# A helical minibinder against a Sporosarcina hemerythrin domain-containing protein

The target was this hemerythrin domain-containing protein from Sporosarcina, possibly a single domain of it: MKSTYDDELPAIDVLKNEHNFLSKLMGSWHTAVLGFRSNRYSPAEGREVWQSLRRQIMEFIGPFRNHTEKEEEFLYPLLVKNAETERDLFAIKKVKEEHARILAGIEFLLQYSYEDINNMTLVELKAIAKDAGKLFDLMTAHFNKEETLLFPKVLNTLRSPEQQQLFNDVYTSII

The starting design was a 68-residue minibinder: MKEETKKAIKKKIKELRKIDDELFEESQKINEKIVDNPELWDERDKILSKRFKIFFVEILELFKILYQ

Computed backbone of the complex, before any changes:
């Protein structure tokens, strides 16, 4: 029986709301990645698509960083404190490590300037797009792990005062 | 909080999410054209601002009221 479906847990509603926003932002960047993978672009088109993709990746990093900082500062410590098994602790550790990998991947993709991109061959652009695709897959799996493995633990392991405290902590403005 | 008020708030949240679905679809159509029509970046940015307001102002205020 799903007692919280119509009354989602307050903190989890906030965090899932952020996942929804971030996932939609990623959707447009994934379309560009697929275009490179399928050899859809001429060299000139590829450079323009990458400049558009770069701007879209830049739009993503701030909201993502704020979201992950809230999870690491407020959510994960409470899950660790109340963890029932070593498997739970391992899942939390793995998901937290993914934050660093994703952020490093984003920074790696953004290292290329506008001028760098305009001097790249299609082969070079495809190689970068392949890396962007791997990052997209990592982020998609990351959100799925949080929603299926970690978020349910808030209801199942945190005490009511801890759930209320978590809501107050994560409610704050993203920016 | 009265149950009627809680139900009305949840209904408003669902309405806001539906509006965002429409905005998202509009933005995807723009993204398909944007490489060939760079003037459309302004329109896309306006949509993103509207979506940001929905998610991070309007829905969050309703969560605050709903869950205090």
């Amino acid at each position: 029986m799903k007692s919280t479906y119509d009354d989602e847990l307050p903190a989890i509603d906030v965090l899932k709301n952020e996942h929804n926003f971030l996932s939609k932002l990623m959707g447009s960047w994934h379309t560009a990645v697929l275009g490179f993978r399928s050899n859809r672009y001429s060299p000139a088109e590829g450079r323009e698509v990458w400049q558009s993709l770069r701007r879209q990746i830049m739009e993503f990093i701030g909201p993502f960083r704020n979201h992950t900082e809230k999870e690491e500062e407020f959510l994960y410590p409470l899950l660790v404190k109340n963890a029932e098994t070593e498997r739970d602790l391992f899942a939390i550790k793995k998901v937290k490590e993914e934050h660093a990998r994703i952020l490093a991947g984003i920074e790696f993709l953004l290292q290329y300037s506008y001028e760098d991109i305009n001097n790249m061959t299609l082969v070079e652009l495809k190689a970068i797009a392949k890396d962007a695709g791997k990052l997209f897959d990592l982020m998609t799996a990351h959100f799925n792990k949080e929603e299926t493995l970690l978020f349910p633990k808030v209801l199942n392991t945190l005490r009511s005062p801890e759930q209320q405290q978590l809501f107050n902590d994560v409610y704050t403005s993203i920016i | 909080m009265k149950e009627e008020t809680k139900k009305a708030i949840k209904k408003k949240i669902k309405e806001l999410r539906k509006i965002d679905d429409e905005l998202f679809e509009e933005s995807q159509k723009i993204n398909e054209k944007i490489v060939d029509n760079p003037e459309l970046w302004d329109e896309r940015d306006k949509i993103l601002s509207k979506r940001f307001k929905i998610f991070f102002v309007e829905i969050l205020e309703l969560f605050k009221i709903l869950y205090q």

The site was mostly helical. It ran from the target's Pro10 through Phe21 and Lys24 to Ser28 and Thr31, and extended to a stretch from Glu48 to Glu59 and to Phe167 and Tyr171. Loop residues, including Tyr5 and Ile175, lay at its edges.

Every structure and binding effect here came from computation, not experiment. Each variant carried replacements in the binder and was compared with the parent sequence, meaning the best design up to that point. The starting design had no reliably predicted binding position.

## The two binder helices

We began with asparagine 31 to glutamate and lysine 46 to glutamine, a pair computed to be strongly favorable. The binder now settled into a defined position, with its Glu31 hydrogen-bonded to the target's Ser28, while its Gln46 made no lasting contact. A carboxylate is a good acceptor for a serine hydroxyl, although neither replacement was tested alone. This variant became the parent sequence.

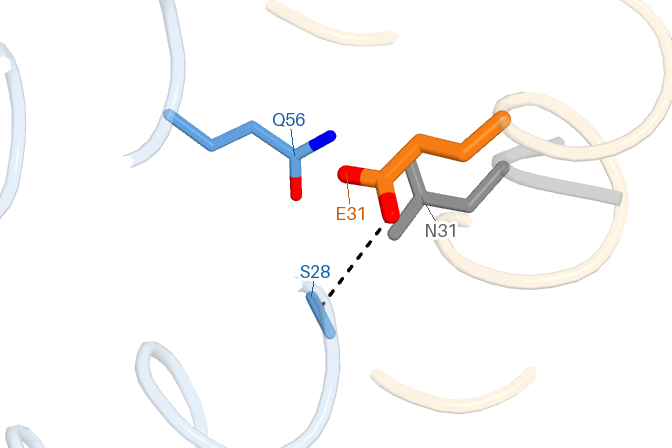
Asparagine 31 to glutamate near the target's Ser28 and Gln56, with the old side chain gray, the new one orange and target residues blue. Throughout, dashed lines are the polar contacts of just the one model drawn; the text goes by what most predictions agree on, which may be fewer bonds.

Next came phenylalanine 52 to aspartate, lysine 53 to arginine and lysine 64 to tyrosine. The computed effect was very unfavorable, and the defined position was lost. In the parent, Phe52 had rested against the target's Phe21 and Ile175, Lys64 had lain against its Tyr171, and Lys53 had no steady partner. A carboxylate beside hydrophobic residues was a plausible culprit, but only one of three.

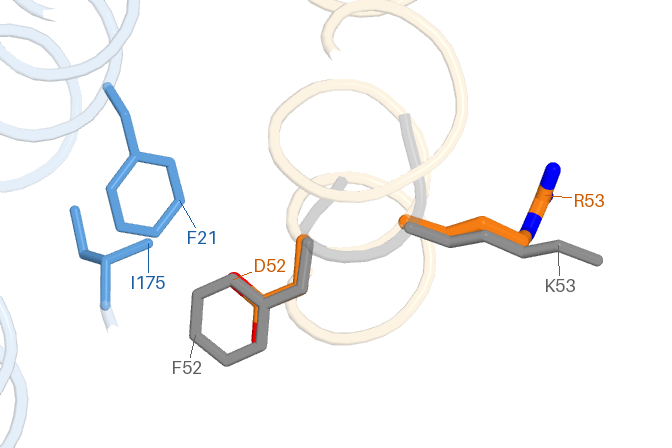
Phenylalanine 52 to aspartate and lysine 53 to arginine, with the target's Phe21 and Ile175.

Arginine 17 to glutamine, glutamate 25 to aspartate and aspartate 36 to asparagine, all in the first helix, were together computed to be favorable. The binder's Arg17 had hydrogen-bonded to the target's Asn17, yet none of the new residues held a steady contact. Instead, the binder's unchanged Gln28 gained a hydrogen bond to the target's Ser28. The helix may have seated a little differently. All three replacements were carried forward.

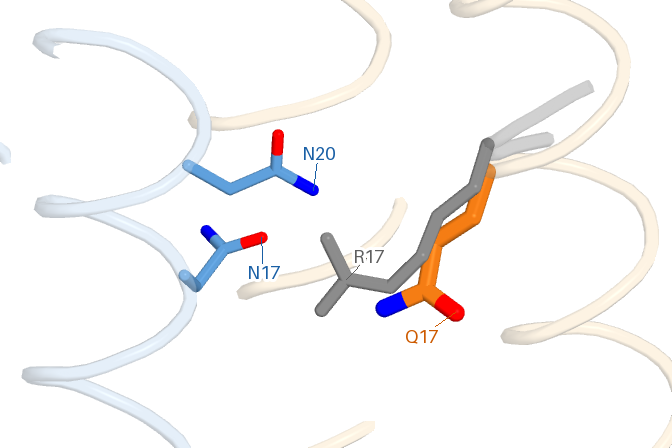
Arginine 17 to glutamine, beside the target's Asn17 and Asn20.

## The edge near the target's Tyr171

With glutamate 61 to lysine, the computed effect was essentially neutral. The binder's Glu61, in the second helix, had only grazed the target's Tyr171, and lysine made no persistent contact. Charge seemed to matter little here, and the parent sequence was retained.

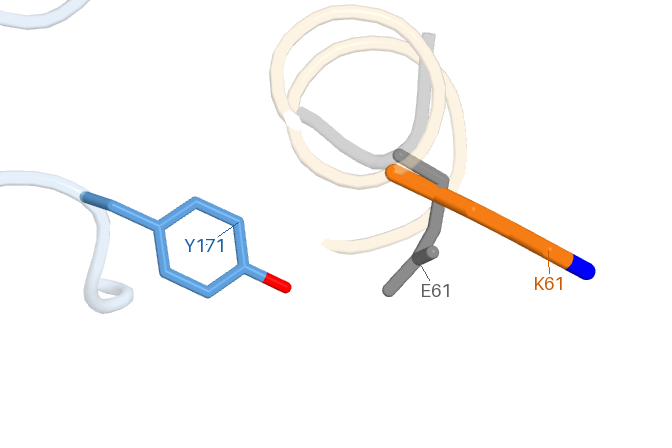
Glutamate 61 to lysine, near the target's Tyr171.

At the same position, glutamate 61 to alanine was computed to be highly unfavorable. Alanine still brushed the target's Tyr171, but the binder's Phe56 and Leu60 left the target's Ser173, and Phe56 picked up its Glu18. Perhaps a long polar side chain of either charge helped keep the helix in place. The contacts at position 61 did not explain the loss.

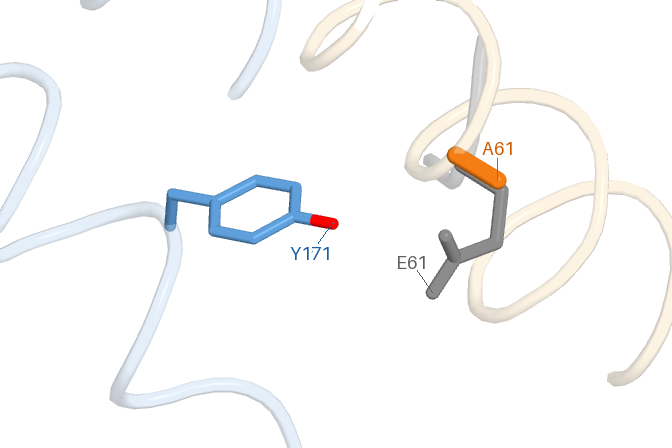
Glutamate 61 to alanine, with the target's Tyr171.

## The aromatic contacts

Changing phenylalanine 24 to leucine, phenylalanine 55 to serine and tyrosine 67 to phenylalanine was computed to be strongly unfavorable, leaving no dependable binding position. The binder's Phe24 had lain along the target's Lys24, and Phe55 had covered its Asn17, Asn20 and Phe21. The binder's Tyr67 had rested on the target's Pro10, Asp13 and Phe167, with a hydrogen bond to Asp13. Two rings and the tyrosine hydroxyl disappeared together, so their costs could not be separated.

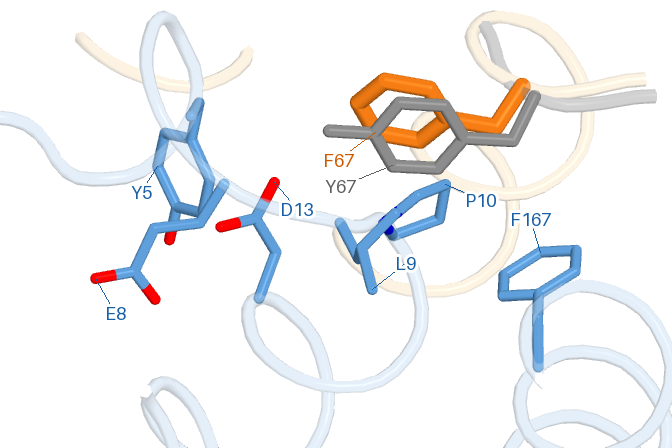
Tyrosine 67 to phenylalanine, among the target's Tyr5, Pro10, Asp13 and Phe167.

A single replacement, phenylalanine 63 to asparagine, was computed to be very unfavorable. The ring had spread across the target's Asp13, Val14 and Asn17, and without it the binder could not be placed with confidence. Although part of this patch was polar, it apparently needed a broad nonpolar face that a small amide could not supply.

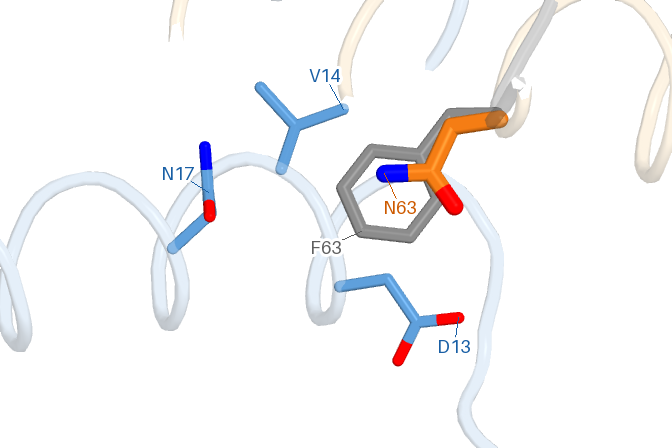
Phenylalanine 63 to asparagine, laid onto the parent's pose beside the target's Asp13, Val14 and Asn17.

For phenylalanine 56 to methionine, the computed result was markedly unfavorable. The ring had contacted the target's Phe21, Ser173, Ile174 and Ile175. Methionine kept only Phe21 and Ile175, and the binder's Leu60 also lost Ser173. Hydrophobicity alone seemed insufficient, perhaps because a narrow, flexible chain supported the target's tail less well than a rigid ring.

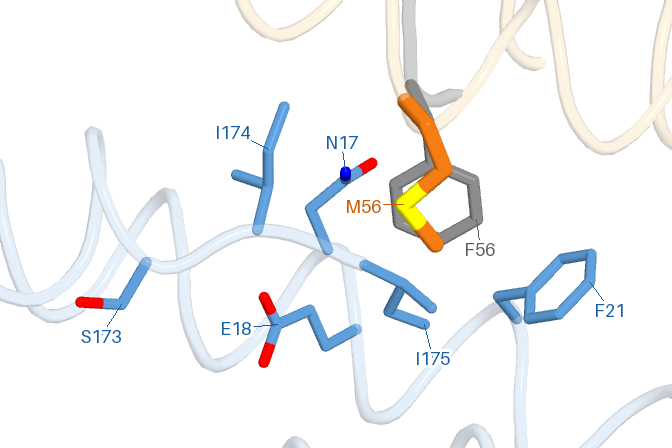
Phenylalanine 56 to methionine, with the target's Phe21, Ser173, Ile174 and Ile175.

Tryptophan 41 to tyrosine, near the start of the second helix, was computed to be unfavorable by a wide margin. The indole had lain against the target's Ser52 and Arg55, whereas tyrosine merely skimmed its Glu48. The binder's Val35 gained contact with the target's Glu45, its Arg44 came close to the like-charged target Arg55, and its Glu31 lost the hydrogen bond to the target's Ser28. The larger ring probably held this whole end in register.

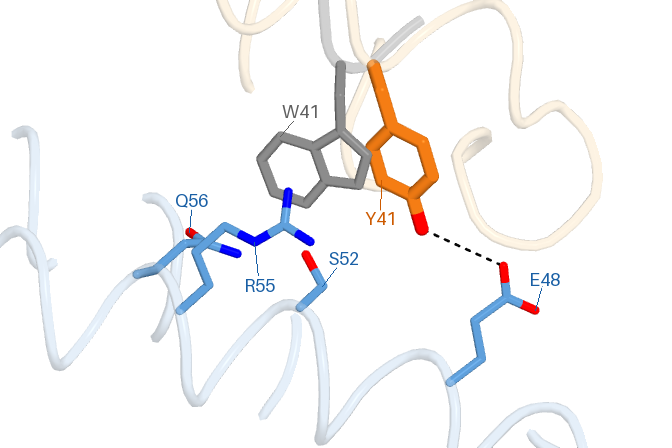
Tryptophan 41 to tyrosine, near the target's Glu48, Ser52, Arg55 and Gln56.

## The charged flank

We then saw aspartate 20 to glutamate with valine 35 to tyrosine, and the computed effect was severely unfavorable. The binder's Asp20 had formed a salt bridge with the target's Lys24, while Val35 had fitted against its Glu48 and Val49. No reliable placement remained. Because glutamate preserved the charge, crowding by the bulky tyrosine seemed the likelier cause, though it was not isolated.

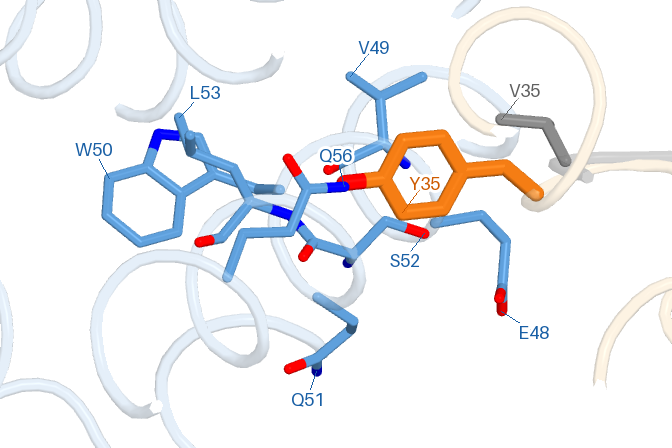
Valine 35 to tyrosine, laid onto the parent's pose near the target's Glu48, Val49 and Ser52.

Arginine 44 to tyrosine, aspartate 45 to serine and arginine 51 to tryptophan made a combination computed to be highly unfavorable, again with no settled position. The binder's Arg44 and Asp45 had formed salt bridges with the target's Glu59 and Arg55, respectively. There had also been like-charge approaches, Asp45 to the target's Glu59 and Arg51 against its Lys24. Any relief of repulsion was presumably outweighed by the lost bridges or the added bulk.

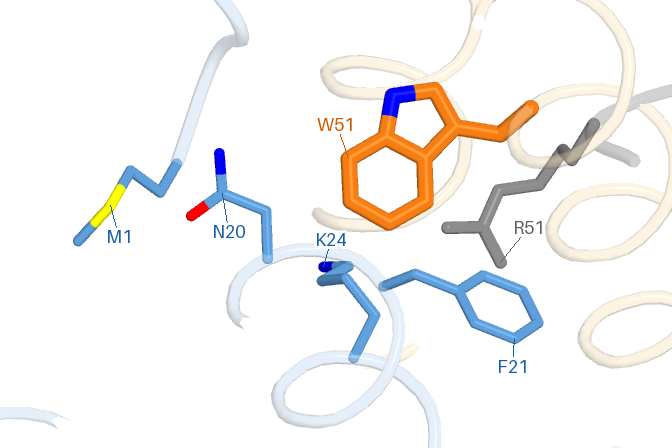
Arginine 51 to tryptophan, with the target's Asn20, Phe21 and Lys24.

## Along the second helix

On its own, lysine 64 to tyrosine was computed to be favorable, and it entered the parent sequence. Both side chains lay against the target's Tyr171, but an aromatic ring probably offered the better-matched surface. The gain came even though the binder's Phe56 and Leu60 lost contact with the target's Ser173. It also suggested that the earlier setback involving this replacement had come from its companions at positions 52 and 53.

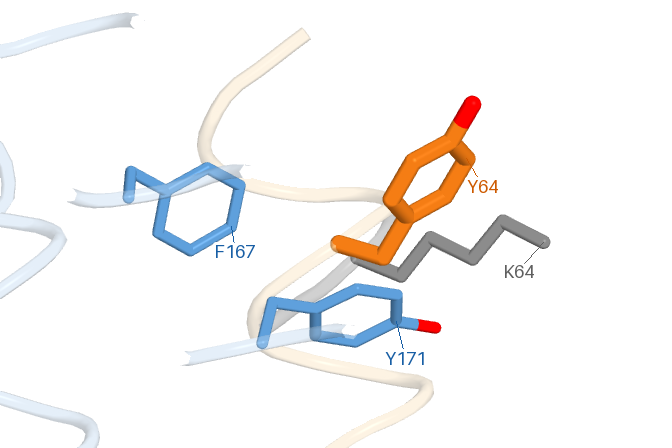
Lysine 64 to tyrosine, beside the target's Phe167 and Tyr171.

The variant with leucine 48 to phenylalanine, leucine 60 to arginine and tyrosine 64 to glutamine was computed to be strongly unfavorable. The binder's Phe48 reached beyond the target's Phe21 to Leu25 and Glu59. Its Arg60 hydrogen-bonded to the backbone of the target's Tyr171 and touched Ile174, but gave up leucine's contact with Val14. The binder's Gln64 also hydrogen-bonded to Tyr171, while Phe56 lost the target's Ile175. New hydrogen bonds apparently did not repay the disturbed hydrophobic packing.

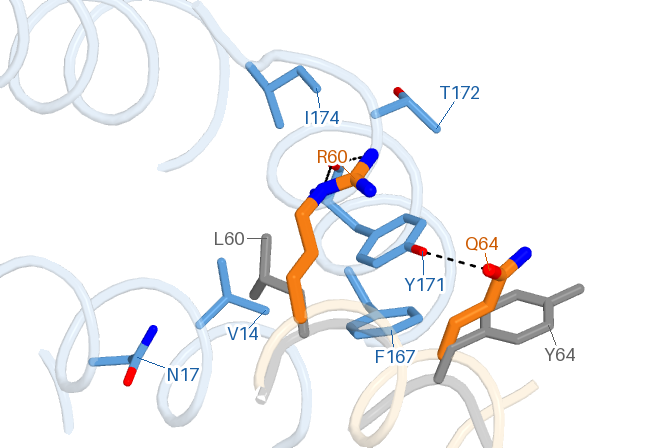
Leucine 60 to arginine and tyrosine 64 to glutamine, with the target's Val14, Tyr171 and Ile174.

Aspartate 21 to tyrosine, leucine 60 to methionine and tyrosine 64 to phenylalanine gave a very unfavorable computed result. The binder's Asp21 had formed a salt bridge with the target's Lys24, which tyrosine hardly reached. Its Met60 kept the target's Val14 and Tyr171, adding Glu18 and a backbone hydrogen bond to Tyr171. The binder's Phe64 stayed on Tyr171, and Phe52 settled against the target's Phe21. With packing largely preserved, the missing salt bridge was the leading suspect.

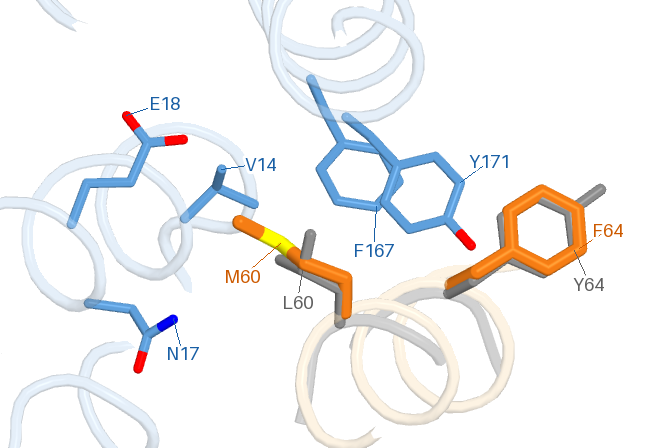
Leucine 60 to methionine and tyrosine 64 to phenylalanine, near the target's Val14, Glu18 and Tyr171.

When arginine 44 to histidine accompanied phenylalanine 52 to aspartate, the effect was computed to be sharply unfavorable, and the binding position became uncertain. Histidine, shorter and mostly neutral, was a poor substitute in the salt bridge to the target's Glu59. The binder's Phe52 had only lightly touched the target's Phe21 and Ile175 in this parent, but aspartate again brought charge to a nonpolar area. Either replacement could have been responsible.

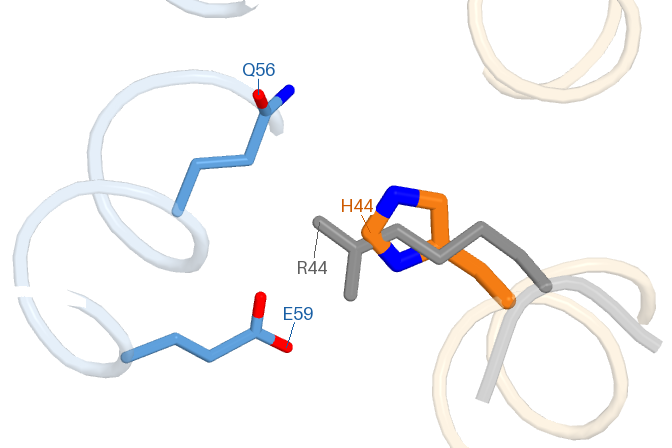
Arginine 44 to histidine, with the target's Gln56 and Glu59.

Lysine 53 to arginine with phenylalanine 63 to leucine was computed to be unfavorable to a large degree, and no trustworthy placement emerged. The binder's Lys53 had no stable partner, whereas Phe63 had covered the target's Tyr5, Asp13, Val14 and Asn17. Together with the asparagine result, this suggested a need for the full ring, although Arg53 could not be cleared.

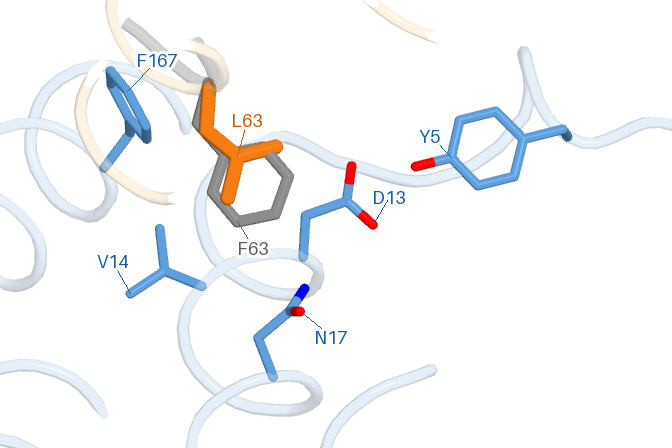
Phenylalanine 63 to leucine, among the target's Tyr5, Asp13, Val14 and Asn17.

Aspartate 20 to glutamate, leucine 48 to tyrosine and phenylalanine 55 to isoleucine were jointly computed to be unfavorable. The binder's Glu20 kept the salt bridge to the target's Lys24, and Tyr48 extended from the target's Phe21 to Leu25 and Glu59. Its Ile55 retained the target's Phe21 and Asn17, including a backbone hydrogen bond to Asn17, but lost Asn20. The binder's Arg51 moved from the target's Lys24 to Phe21, Phe52 gained packing on Phe21 and Ile174, and Phe56 lost Ile175. The rearranged surface seemed to fit less well, though no single replacement could be blamed.

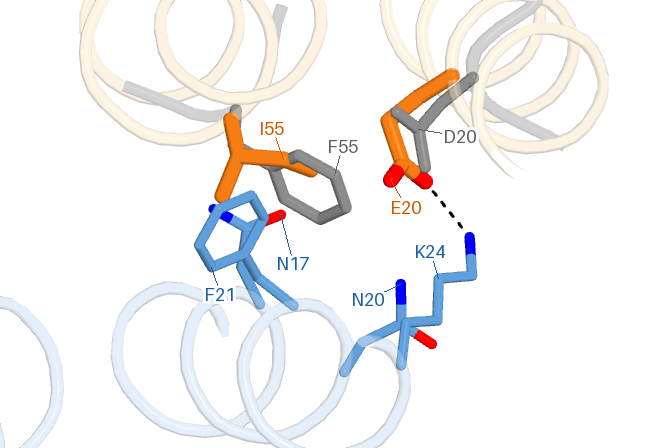
Phenylalanine 55 to isoleucine and aspartate 20 to glutamate, with the target's Asn17, Asn20, Phe21 and Lys24.

## The whole interface

The best design overall was this: MKEETKKAIKKKIKELQKIDDELFDESQKIEEKIVNNPELWDERDQILSKRFKIFFVEILELFYILYQ

It carried Gln17, Asp25, Glu31, Asn36, Gln46 and Tyr64. Relative to the start, it was computed to be strongly favorable, with a confidently predicted interface. In this model, the binder's Gln17 hydrogen-bonded to the target's Tyr5, Ile13 rested on that same ring, and Lys10 formed a salt bridge with the target's Asp7.

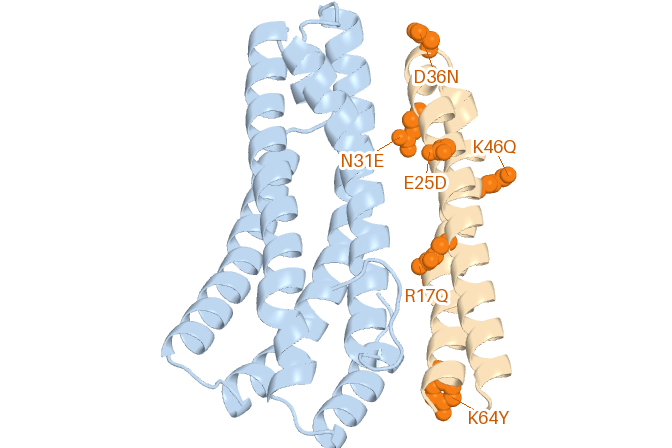
The final complex, with the target pale blue, the binder pale orange and side chains that differ from the start as orange spheres.

The predictions favored large aromatic side chains along the binder's second helix. Single replacements gave the clearest evidence: tryptophan at 41 against the target's Ser52 and Arg55, phenylalanine at 56 against Phe21 and Ile175, phenylalanine at 63 over Asp13, Val14 and Asn17, and tyrosine at 64 against Tyr171. Combined replacements gave weaker support for keeping the binder's Phe24, Phe52, Phe55 and Tyr67, along with the more compact Val35, Leu48 and Leu60.

Around that core, the models favored complementary polar groups: acidic binder residues at 20 and 21 for the target's Lys24, Arg44 and Asp45 for its Glu59 and Arg55, and Gln28 and Glu31 for its Ser28. Binder position 61 accepted glutamate or lysine, but not alanine. The predictions argued against shrinking the anchoring rings, giving up salt bridges, putting charge into hydrophobic patches, or assuming that extra contacts meant a better fit.